Reshaping a nanobody against a Bacteroidota metallophosphoesterase

The target is a metallophosphoesterase from Bacteroidota, or possibly one domain of it: MLMAFIDTNPMIPEFYKNSEYGPHVAGQQPERQLDWLDKLLANSDARWKIVVGHHPVYTAGPRTENYDTLAVRKALQPVLEKHKVDVYLSGHEHSMQHLKNSHEHFHQFISGAGSEVTPVRQNLTYNRFVAAEYGFMYFAVNARQLRCSIVDHEGKTTYSTVVSK

The starting binder is a nanobody: QVQLVESGGGLVQAGGSLRLSCAASGYTDSINAVGWFRQAPGKEREGVAAMLLLFGITLYADSVKGRFTISRDKGKNTVYLQMDSLKPEDTATYYCAALVRLGGSSEFSQWGQGTQVTVSS

Predicted starting complex, target first:
């Protein structure tokens, strides 16, 4: 299993204007990280390819069409799809989500952490499971299956799904 | 730099339990994930469990699901592996490892020295 961690902040043009964020992203070249990721994924024969970043590519939360979501989608989605990445894991939203666009290979899971829960939109075509609730997410992996379980704050499994190969 | 120290290994009978600890020190804010790996004699090192520290996401090898639990104490910079219903096949040297954030990373680059777990029948 290959797991690649990326920094999504440099992919967001609006962050270059903010003096607080600008110094943090100015030393990073997003094209170099995307080139690194492209080469890493191209050269890997791992059975499962997982990418982890802070910002979502798709979301049913309040950021569905926000500038950060759209910027990360523009930069990252082509690389994820080109290499048939299986799973993109992210946070940033305050909800539990499983998203899958029917035209794309990768599944996206969002595991929201924090003290606040924000609403989710129920009528998006890429929604497989969306819940405005606290919880945690765990995966069990073998050569043929990647199983995701979403568990609420009371320990109840509220969603389970399997990605098969 | 990040330093990792494992503890809690030992000899236990089949069906027993052990709790491994991985204490992190140094530049711990750079850690994206902590994983537990094991290597039995004559076998390749294999991943057992991992935790993505910012998202509360955990991953398990299917062979240990339901028996092993990864957890952390953020205040102590410590990650645990609770191992229940131990089998002789779980006998191995157990390593904790960190995936550190250095502008794109895909490898566990910081390793502990390992702790021995021996499960007798």
């Amino acid at each position: 299993m290959l797991m690649a961690f990326i920094d999504t902040n440099p992919m967001i043009p609006e962050f270059y204007k903010n003096s607080e964020y600008g110094p943090h992203v100015a030393g990073q070249q997003p094209e170099r990280q995307l080139d690194w990721l492209d080469k890493l994924l191209a050269n890997s024969d791992a059975r499962w390819k997982i990418v982890v970043g802070h910002h979502p590519v798709y979301t049913a939360g309040p950021r569905t069409e926000n500038y950060d979501t759209l910027a990360v989608r523009k930069a990252l989605q082509p690389v994820l799809e080109k290499h048939k990445v299986d799973v993109y894991l992210s946070g940033h939203e305050h909800s539990m989500q499983h998203l899958k666009n029917s035209h794309e290979h990768f599944h996206q899971f969002i595991s929201g952490a924090g003290s606040e829960v924000t609403p989710v939109r129920q009528n998006l075509t890429y929604n497989r499971f969306v819940a405005a609730e606290y919880g945690f997410m765990y995966f069990a992996v073998n050569a043929r299956q990647l199983r995701c379980s979403i568990v609420d704050h009371e320990g109840k499994t509220t969603y389970s799904t399997v990605v098969s190969k | 730099q990040v330093q990792l120290v494992e503890s809690g290994g030992g000899l236990v009978q089949a069906g027993g339990s052990l709790r491994l600890s991985c204490a992190a020190s140094g530049y711990t804010d750079s850690i994206n994930a902590v994983g537990w790996f094991r290597q039995a004699p004559g076998k390749e090192r294999e991943g057992v469990a991992a935790m993505l520290l910012l998202f509360g996401i955990t991953l398990y090898a299917d062979s240990v699901k339901g028996r092993f639990t990864i957890s952390r104490d953020k205040g102590k910079n410590t990650v645990y592996l609770q191992m229940d219903s131990l089998k002789p096949e779980d006998t191995a040297t157990y390593y904790c490892a960190a995936l550190v954030r250095l502008g794109g990373s895909s490898e566990f680059s910081q390793w502990g020295q390992g702790t021995q777990v021996t499960v007798s029948s």

The site is a largely hydrophobic stretch of target strands. The binder's CDR2 loop lays side chains against target F5, V52, L89 and F139, while binder T58, Y60 and D62 pair backbone to backbone with target M137, F139 and V141. CDR1 and CDR3 gather around target F5. Numbering is sequential along each chain, with no antibody scheme applied. None of these binders has been made or tested, so every structure and outcome here is a prediction.

The first design makes the substitution L102→P in CDR3, where the leucine has no lasting contact with the target. The modelled interface is essentially unchanged. Proline finds no partner either, and the starting nanobody remains the baseline, the best design so far and the one the next edits are made on.

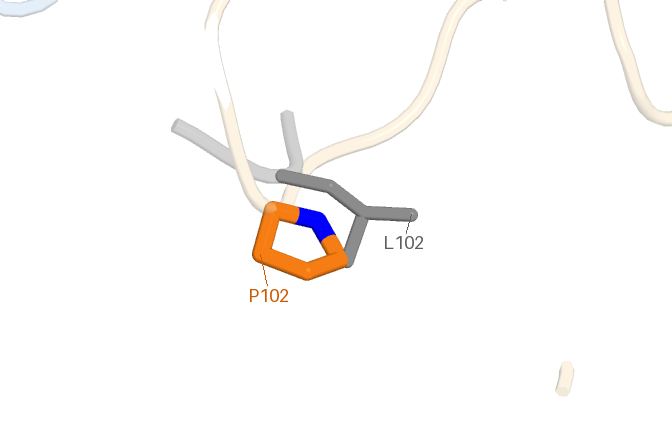
L102→P, with no target residue near enough to draw; close-ups show old side chains in gray, new ones in orange and target residues in blue. In every panel, a dashed line is a polar contact in that particular model; the text follows the consensus of the predictions, so the two can differ.

Next come N32→L, L54→G, F55→P and G104→R. Binder F55 rests against target V52, G53, H54, S90 and G91, and its backbone hydrogen-bonds to S111. Binder N32 touches target F5, and the other two only graze the surface. The modelled interface deteriorates. L32 keeps its contact and R104 reaches target R32, but P55 merely brushes S111. Losing the phenylalanine's packing and backbone bond is the likeliest cause, though it is not tested alone.

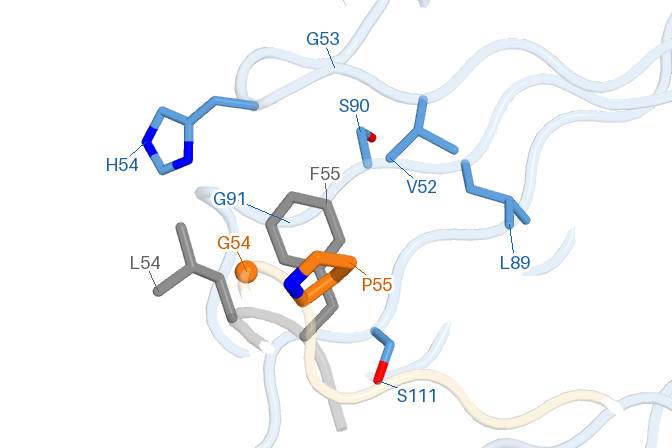
F55→P and L54→G beside target V52, S90, G91 and S111.

T58→L changes a CDR2 residue whose backbone pairs with target M137 and F139. The modelled interface holds level, and the substitution is not kept. The pairing survives and leucine adds packing on target Y138, perhaps offset by binder I57 losing touch with target M137.

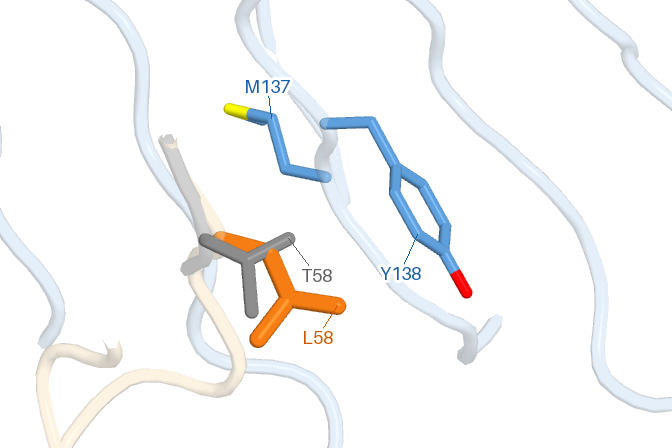
T58→L beside target M137 and Y138.

Another design combines L54→T, L99→I, G103→E and S106→K. Binder L99 sits on target F5 and S106 on target A4, while L54 and G103 make only glancing contact. Here the modelled interface deteriorates. I99 still meets target F5, K106 lies against target W36, and T54 and E103 engage nothing. These contacts offer no clear explanation.

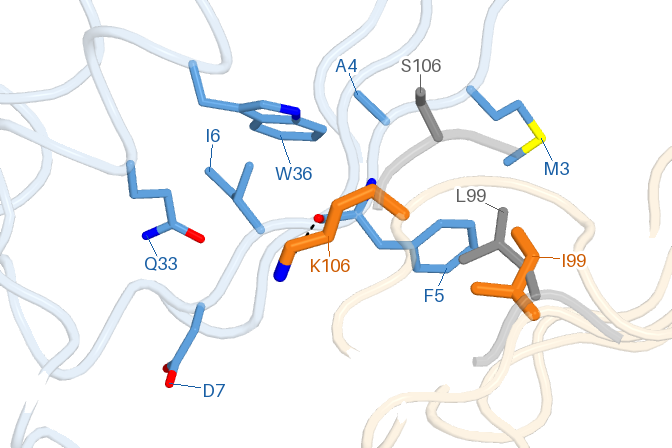
S106→K and L99→I near target A4, F5 and W36.

T58→L returns in the paired strand, now with N32→F, S105→G and S106→A. In the baseline, N32 touches target F5, S105 bonds to that residue's backbone, and S106 touches target A4. The modelled interface comes out about even, so the baseline stays. F32 leaves the target and CDR3 rearranges: G103 takes over the backbone bond, L102 meets target F5 and D7, and A106 meets target F5 and W36. The loop seems to have more than one comparable way to sit.

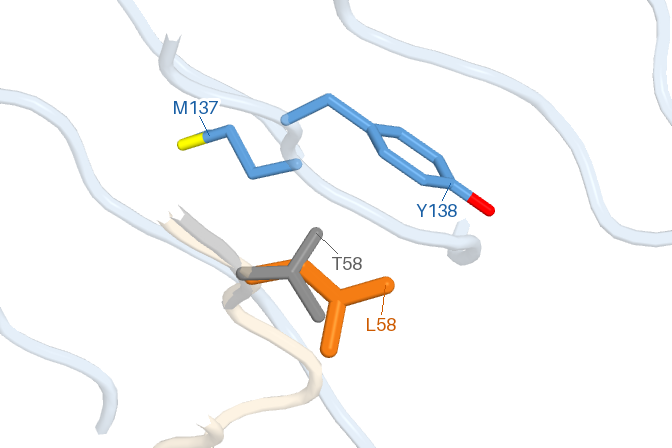
T58→L with target M137 and Y138 alongside.

F55→I puts a smaller, branched side chain where the ring lies against target V52, G53, H54, S90 and G91. The modelled interface improves, and this becomes the baseline. Isoleucine gives up the first three contacts, keeps target S90 and G91, adds L89 and preserves the backbone bond to S111. A compact hydrophobic group probably fits this spot better, even though the ring reaches further.

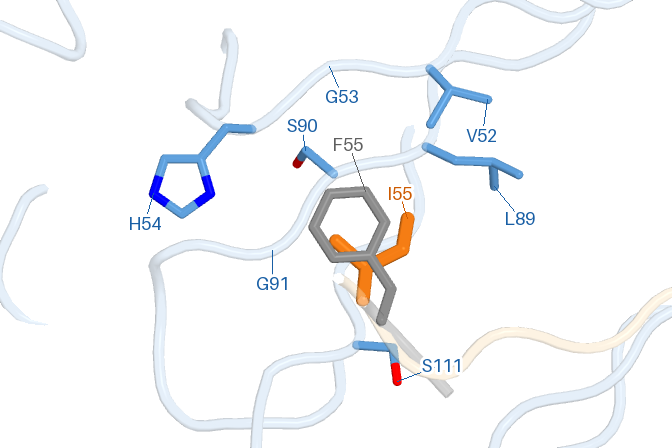
F55→I among target V52, L89, S90, G91 and S111.

The following design applies I55→F, I57→L and S106→E. Both isoleucines touch target L89, with I57 also against target S111, M137 and F139, and binder S106 now rests on target W36. The modelled interface deteriorates sharply, leaving no reliable placement for the binder. Restoring phenylalanine presumably costs something, but the shares of the other two changes cannot be separated.

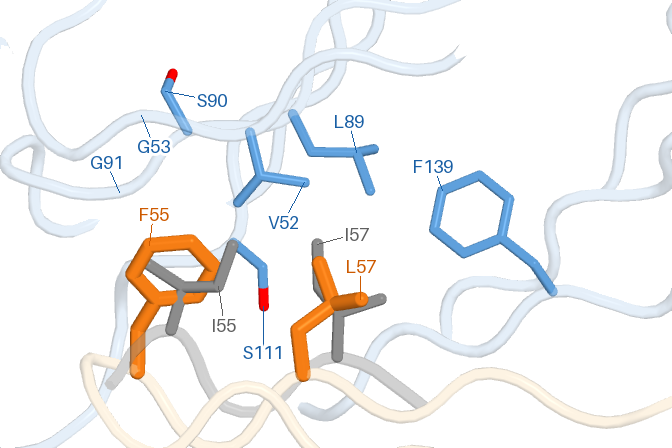
I55→F and I57→L near target L89, S111 and F139.

I55→F is then grouped with N32→S, L99→A and L102→F. Binder I55 packs along target L89 to G91, L99 on target F5 and L102 on target D7, while N32 is by now out of contact. The modelled interface deteriorates. F55 trades target L89 for V52, A99 stays on F5, and neither S32 nor F102 holds a contact. This fits the earlier preference for isoleucine, although losing target D7 may also matter.

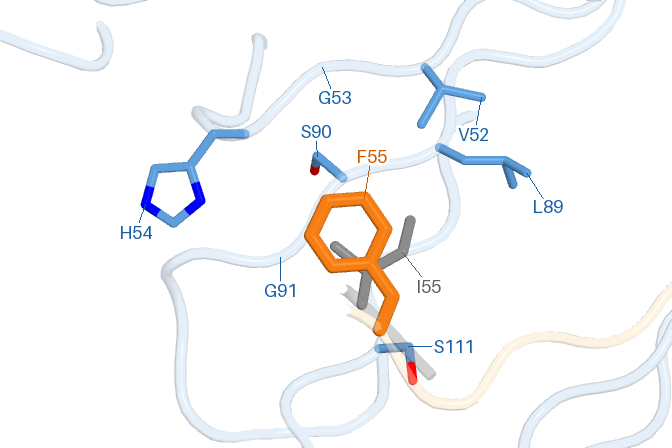
I55→F with target V52, L89, S90 and G91.

In CDR1, A33→K replaces an alanine that sits against target F5. The result is a steep deterioration of the modelled interface, with no dependable bound arrangement. A long, charged side chain probably cannot fit where a methyl group meets an aromatic ring.

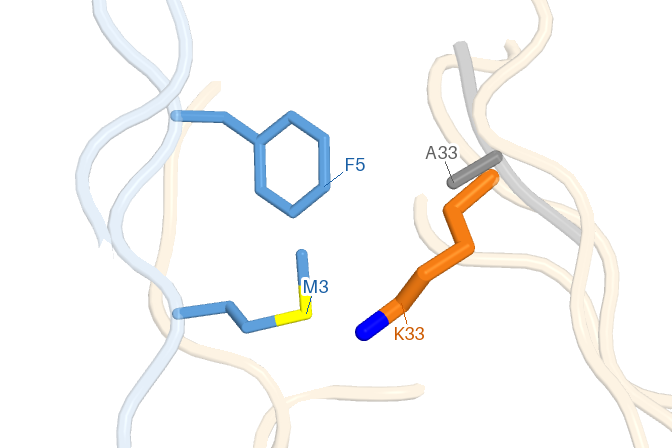
A33→K beside target M3 and F5.

A33→T, L52→V and T58→N come next. Binder A33 touches target F5, L52 spans target M3, F5 and V52, and T58 belongs to the paired strand. The modelled interface deteriorates badly. N58 keeps the backbone bonds, but T33 only skims target F5, and the new valine reaches F5 alone. Thinner hydrophobic packing around that ring is a plausible cause.

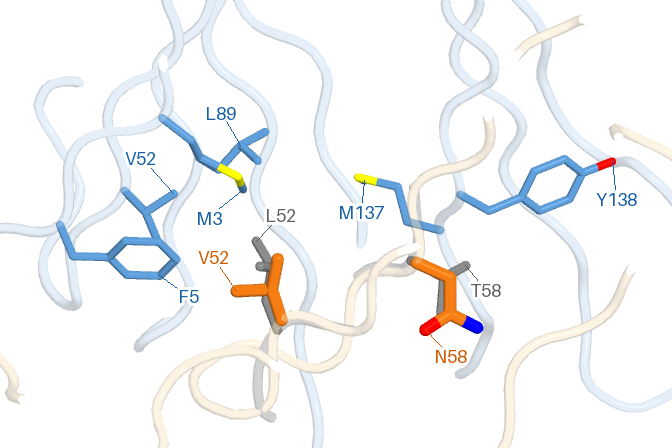
L52→V and T58→N with target M3, F5, V52 and Y138.

The next design carries G56→Q, T58→I, L99→P and S106→A. Beforehand, G56 grazes target M137, T58 pairs with target M137 and F139, L99 touches target F5, and S106 touches target W36. The modelled interface improves, and all four enter the baseline. Q56 packs against target A113 and F136, and its backbone bonds to S111 and M137. I58 adds target Y138, P99 stays on target F5, and A106 bonds to that residue's backbone. Some contacts go, including binder I55's bond to target S111. Extended backbone pairing may outweigh those losses, but no single substitution can take the credit.

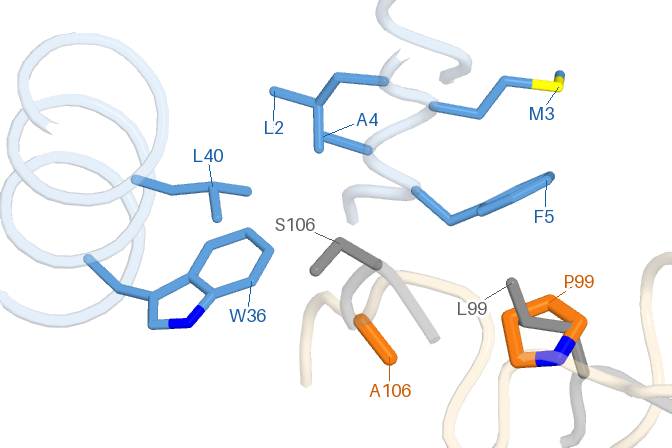
S106→A and L99→P near target M3, F5 and W36.

I57→M, S105→W and F108→W alter three residues already in contact. Binder I57 lies against target L89, S111, M137 and F139, S105 against target I6, Q33 and W36, and F108 against target M3 and F5. Together they improve the modelled interface and are carried forward. M57 retains its neighbors and also reaches target F109 and I110. W105 lies along the target helix at R32, Q33 and W36, and W108 keeps target M3 and F5. Methionine's flexible reach and the broader rings could each contribute.

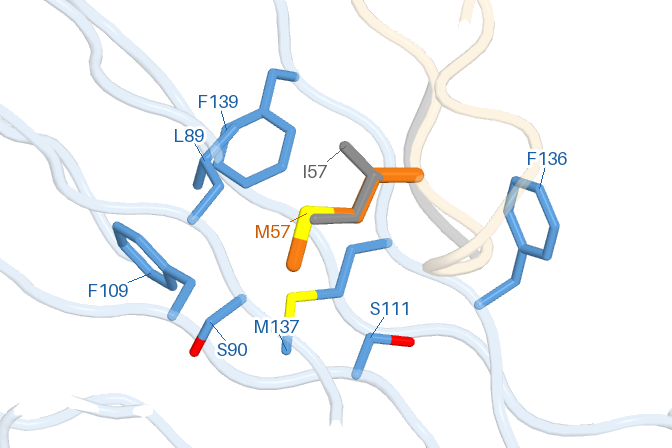
I57→M among target L89, F109, S111, M137 and F139.

Q56→Y swaps out a glutamine that leans on target F136 and pairs with the backbone of M137. The modelled interface is about as good as before, and glutamine stays. Tyrosine keeps both interactions, adding target A113 and a backbone bond to S111. Why these bring no gain is unclear.

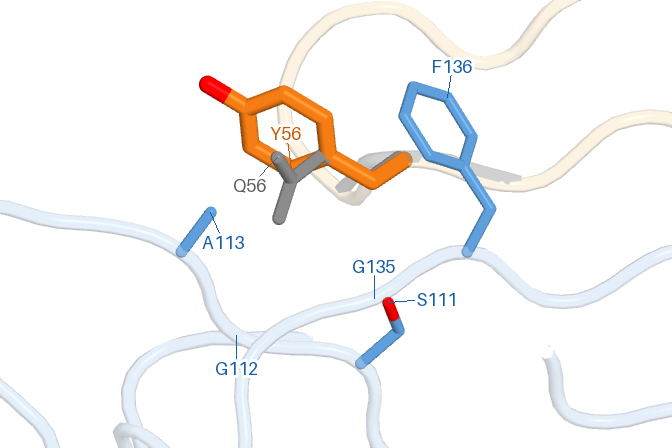
Q56→Y beside target S111, A113 and F136.

L52→F enlarges the side chain spanning target M3, F5 and V52. The modelled interface shows no real change, so leucine is retained. The ring also reaches target L89, while binder I55 loses target L89 and S90. The two binder side chains may be competing for the same space.

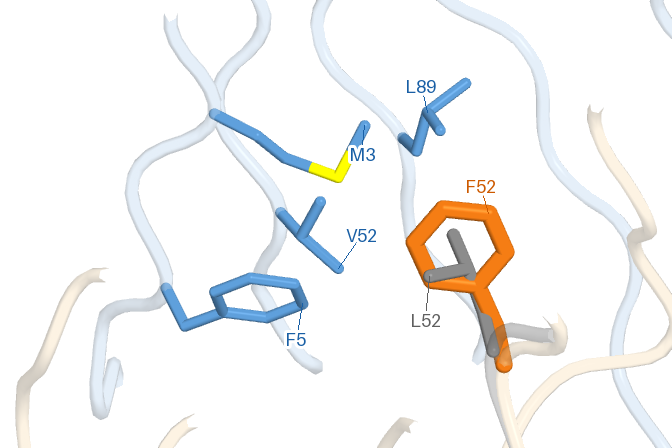
L52→F with target M3, F5, V52 and L89.

Another design joins L52→T with G104→R and W105→F. Binder L52 covers the patch around target F5, G104 pairs with the backbone of target D7, and W105 lies on the helix. The modelled interface deteriorates. Neither T52 nor R104 keeps a stable contact, and F105 holds target Q33 and W36 but loses R32. Each change removes an interaction, so the cost may be shared.

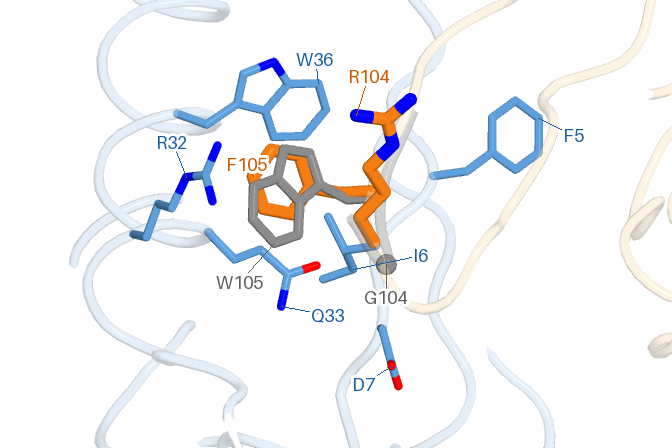
W105→F and G104→R near target D7, R32, Q33 and W36.

I55→T, Q56→F, M57→H and A106→E are tried together. Binder I55 and M57 both touch target L89, Q56 pairs with target M137, and A106 pairs with target F5. This combination makes the modelled interface deteriorate. T55 loses target L89 and its bond to S111, while F56 bonds to target S111 but loses F136 and M137. H57 remains well surrounded and hydrogen-bonds to the backbone of target F109, and E106 keeps its pairing. Polar groups on a greasy surface and a shorter paired strand are both plausible penalties.

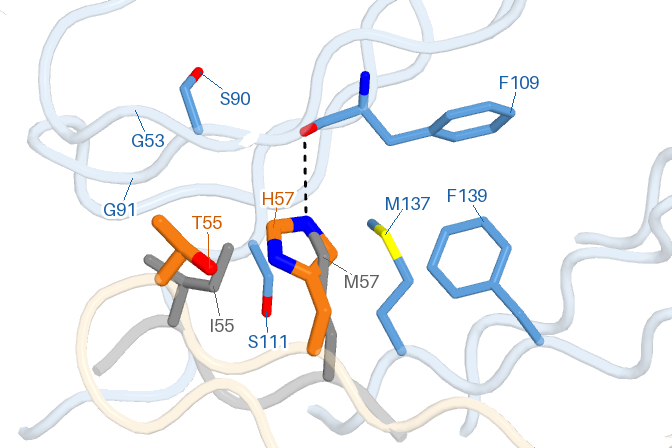
M57→H and I55→T with target S90, G91, F109 and S111.

L52→G, L59→Q and E107→R center on the area around target M3. Binder L52 touches target M3, F5 and V52, L59 touches target M3 and F139, and E107 only brushes the nearby surface. The modelled interface deteriorates severely, and the binder cannot be placed with confidence. Removing both leucines probably strips away important hydrophobic packing.

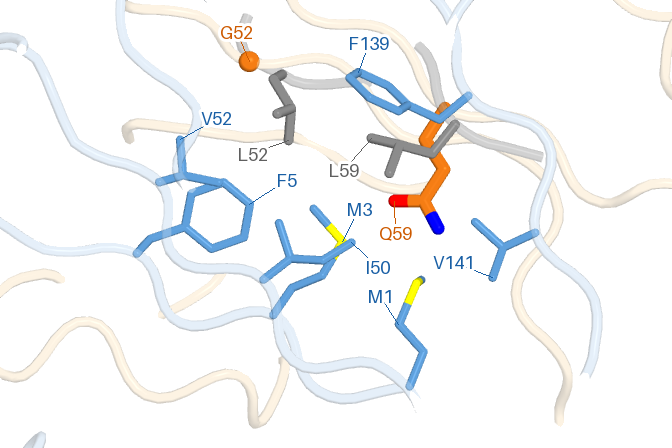
L59→Q and L52→G near target M3, F5, V52 and F139.

L52→F and L59→E change the same two leucines beside target M3, accompanied by P99→G and R101→S. Binder P99 rests on target F5, and R101 has no regular partner. There is a large deterioration in the modelled interface, and no trustworthy pose emerges. Since L52→F alone is tolerated, suspicion falls on the charge at position 59 or a looser CDR3 with glycine at 99.

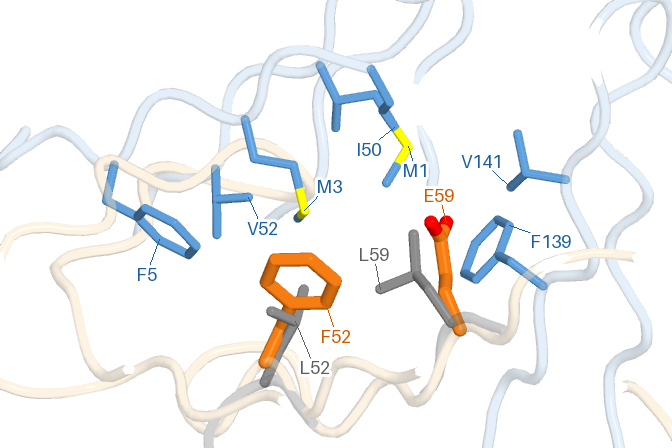
L59→E and L52→F, overlaid on the baseline's pose, near target M3, F5 and F139.

The best design overall carries F55→I, G56→Q, I57→M, T58→I, L99→P, S105→W, S106→A and F108→W. Its modelled interface is greatly improved over the start and is predicted with confidence.

Its sequence is: QVQLVESGGGLVQAGGSLRLSCAASGYTDSINAVGWFRQAPGKEREGVAAMLLLIQMILYADSVKGRFTISRDKGKNTVYLQMDSLKPEDTATYYCAAPVRLGGWAEWSQWGQGTQVTVSS

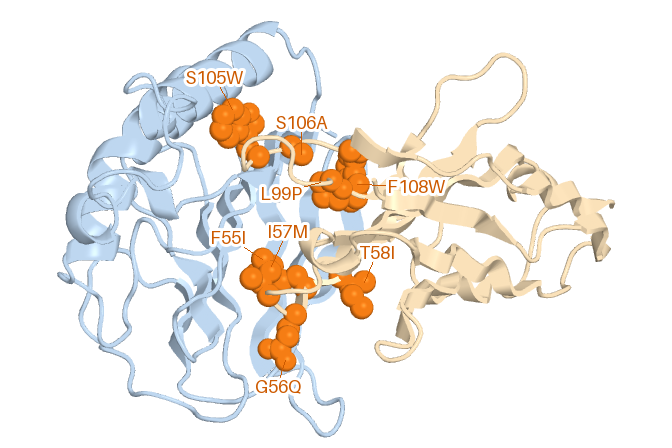
The whole final complex, with the target in pale blue, the binder in pale orange and side chains that differ from the start as orange spheres.

Against this target, the predictions favor a binder that adds a strand to the target's sheet. Binder Q56, I58, Y60 and D62 pair with the backbone of target M137, F139 and V141, and D62 also forms a hydrogen bond to target N142 and a salt bridge with R147. Positions 56 and 58 allow some variety, probably because the backbone does much of their work.

Beside that strand, the predictions favor hydrophobic side chains: leucine or phenylalanine at binder position 52, isoleucine at 55, methionine at 57 and leucine at 59. Target F5 is enclosed by a small A33 together with P99 and W108. Binder G104 and A106 pair with the backbone of target D7 and F5, and W105 covers the helix. Several of these residues arrive in groups, so their individual worth is uncertain.

The changes to avoid, on these predictions, are lysine at 33 and a return to phenylalanine at 55, and, judging from combined substitutions, small side chains at 52, proline at 55, and polar or charged residues at 55, 57 and 59.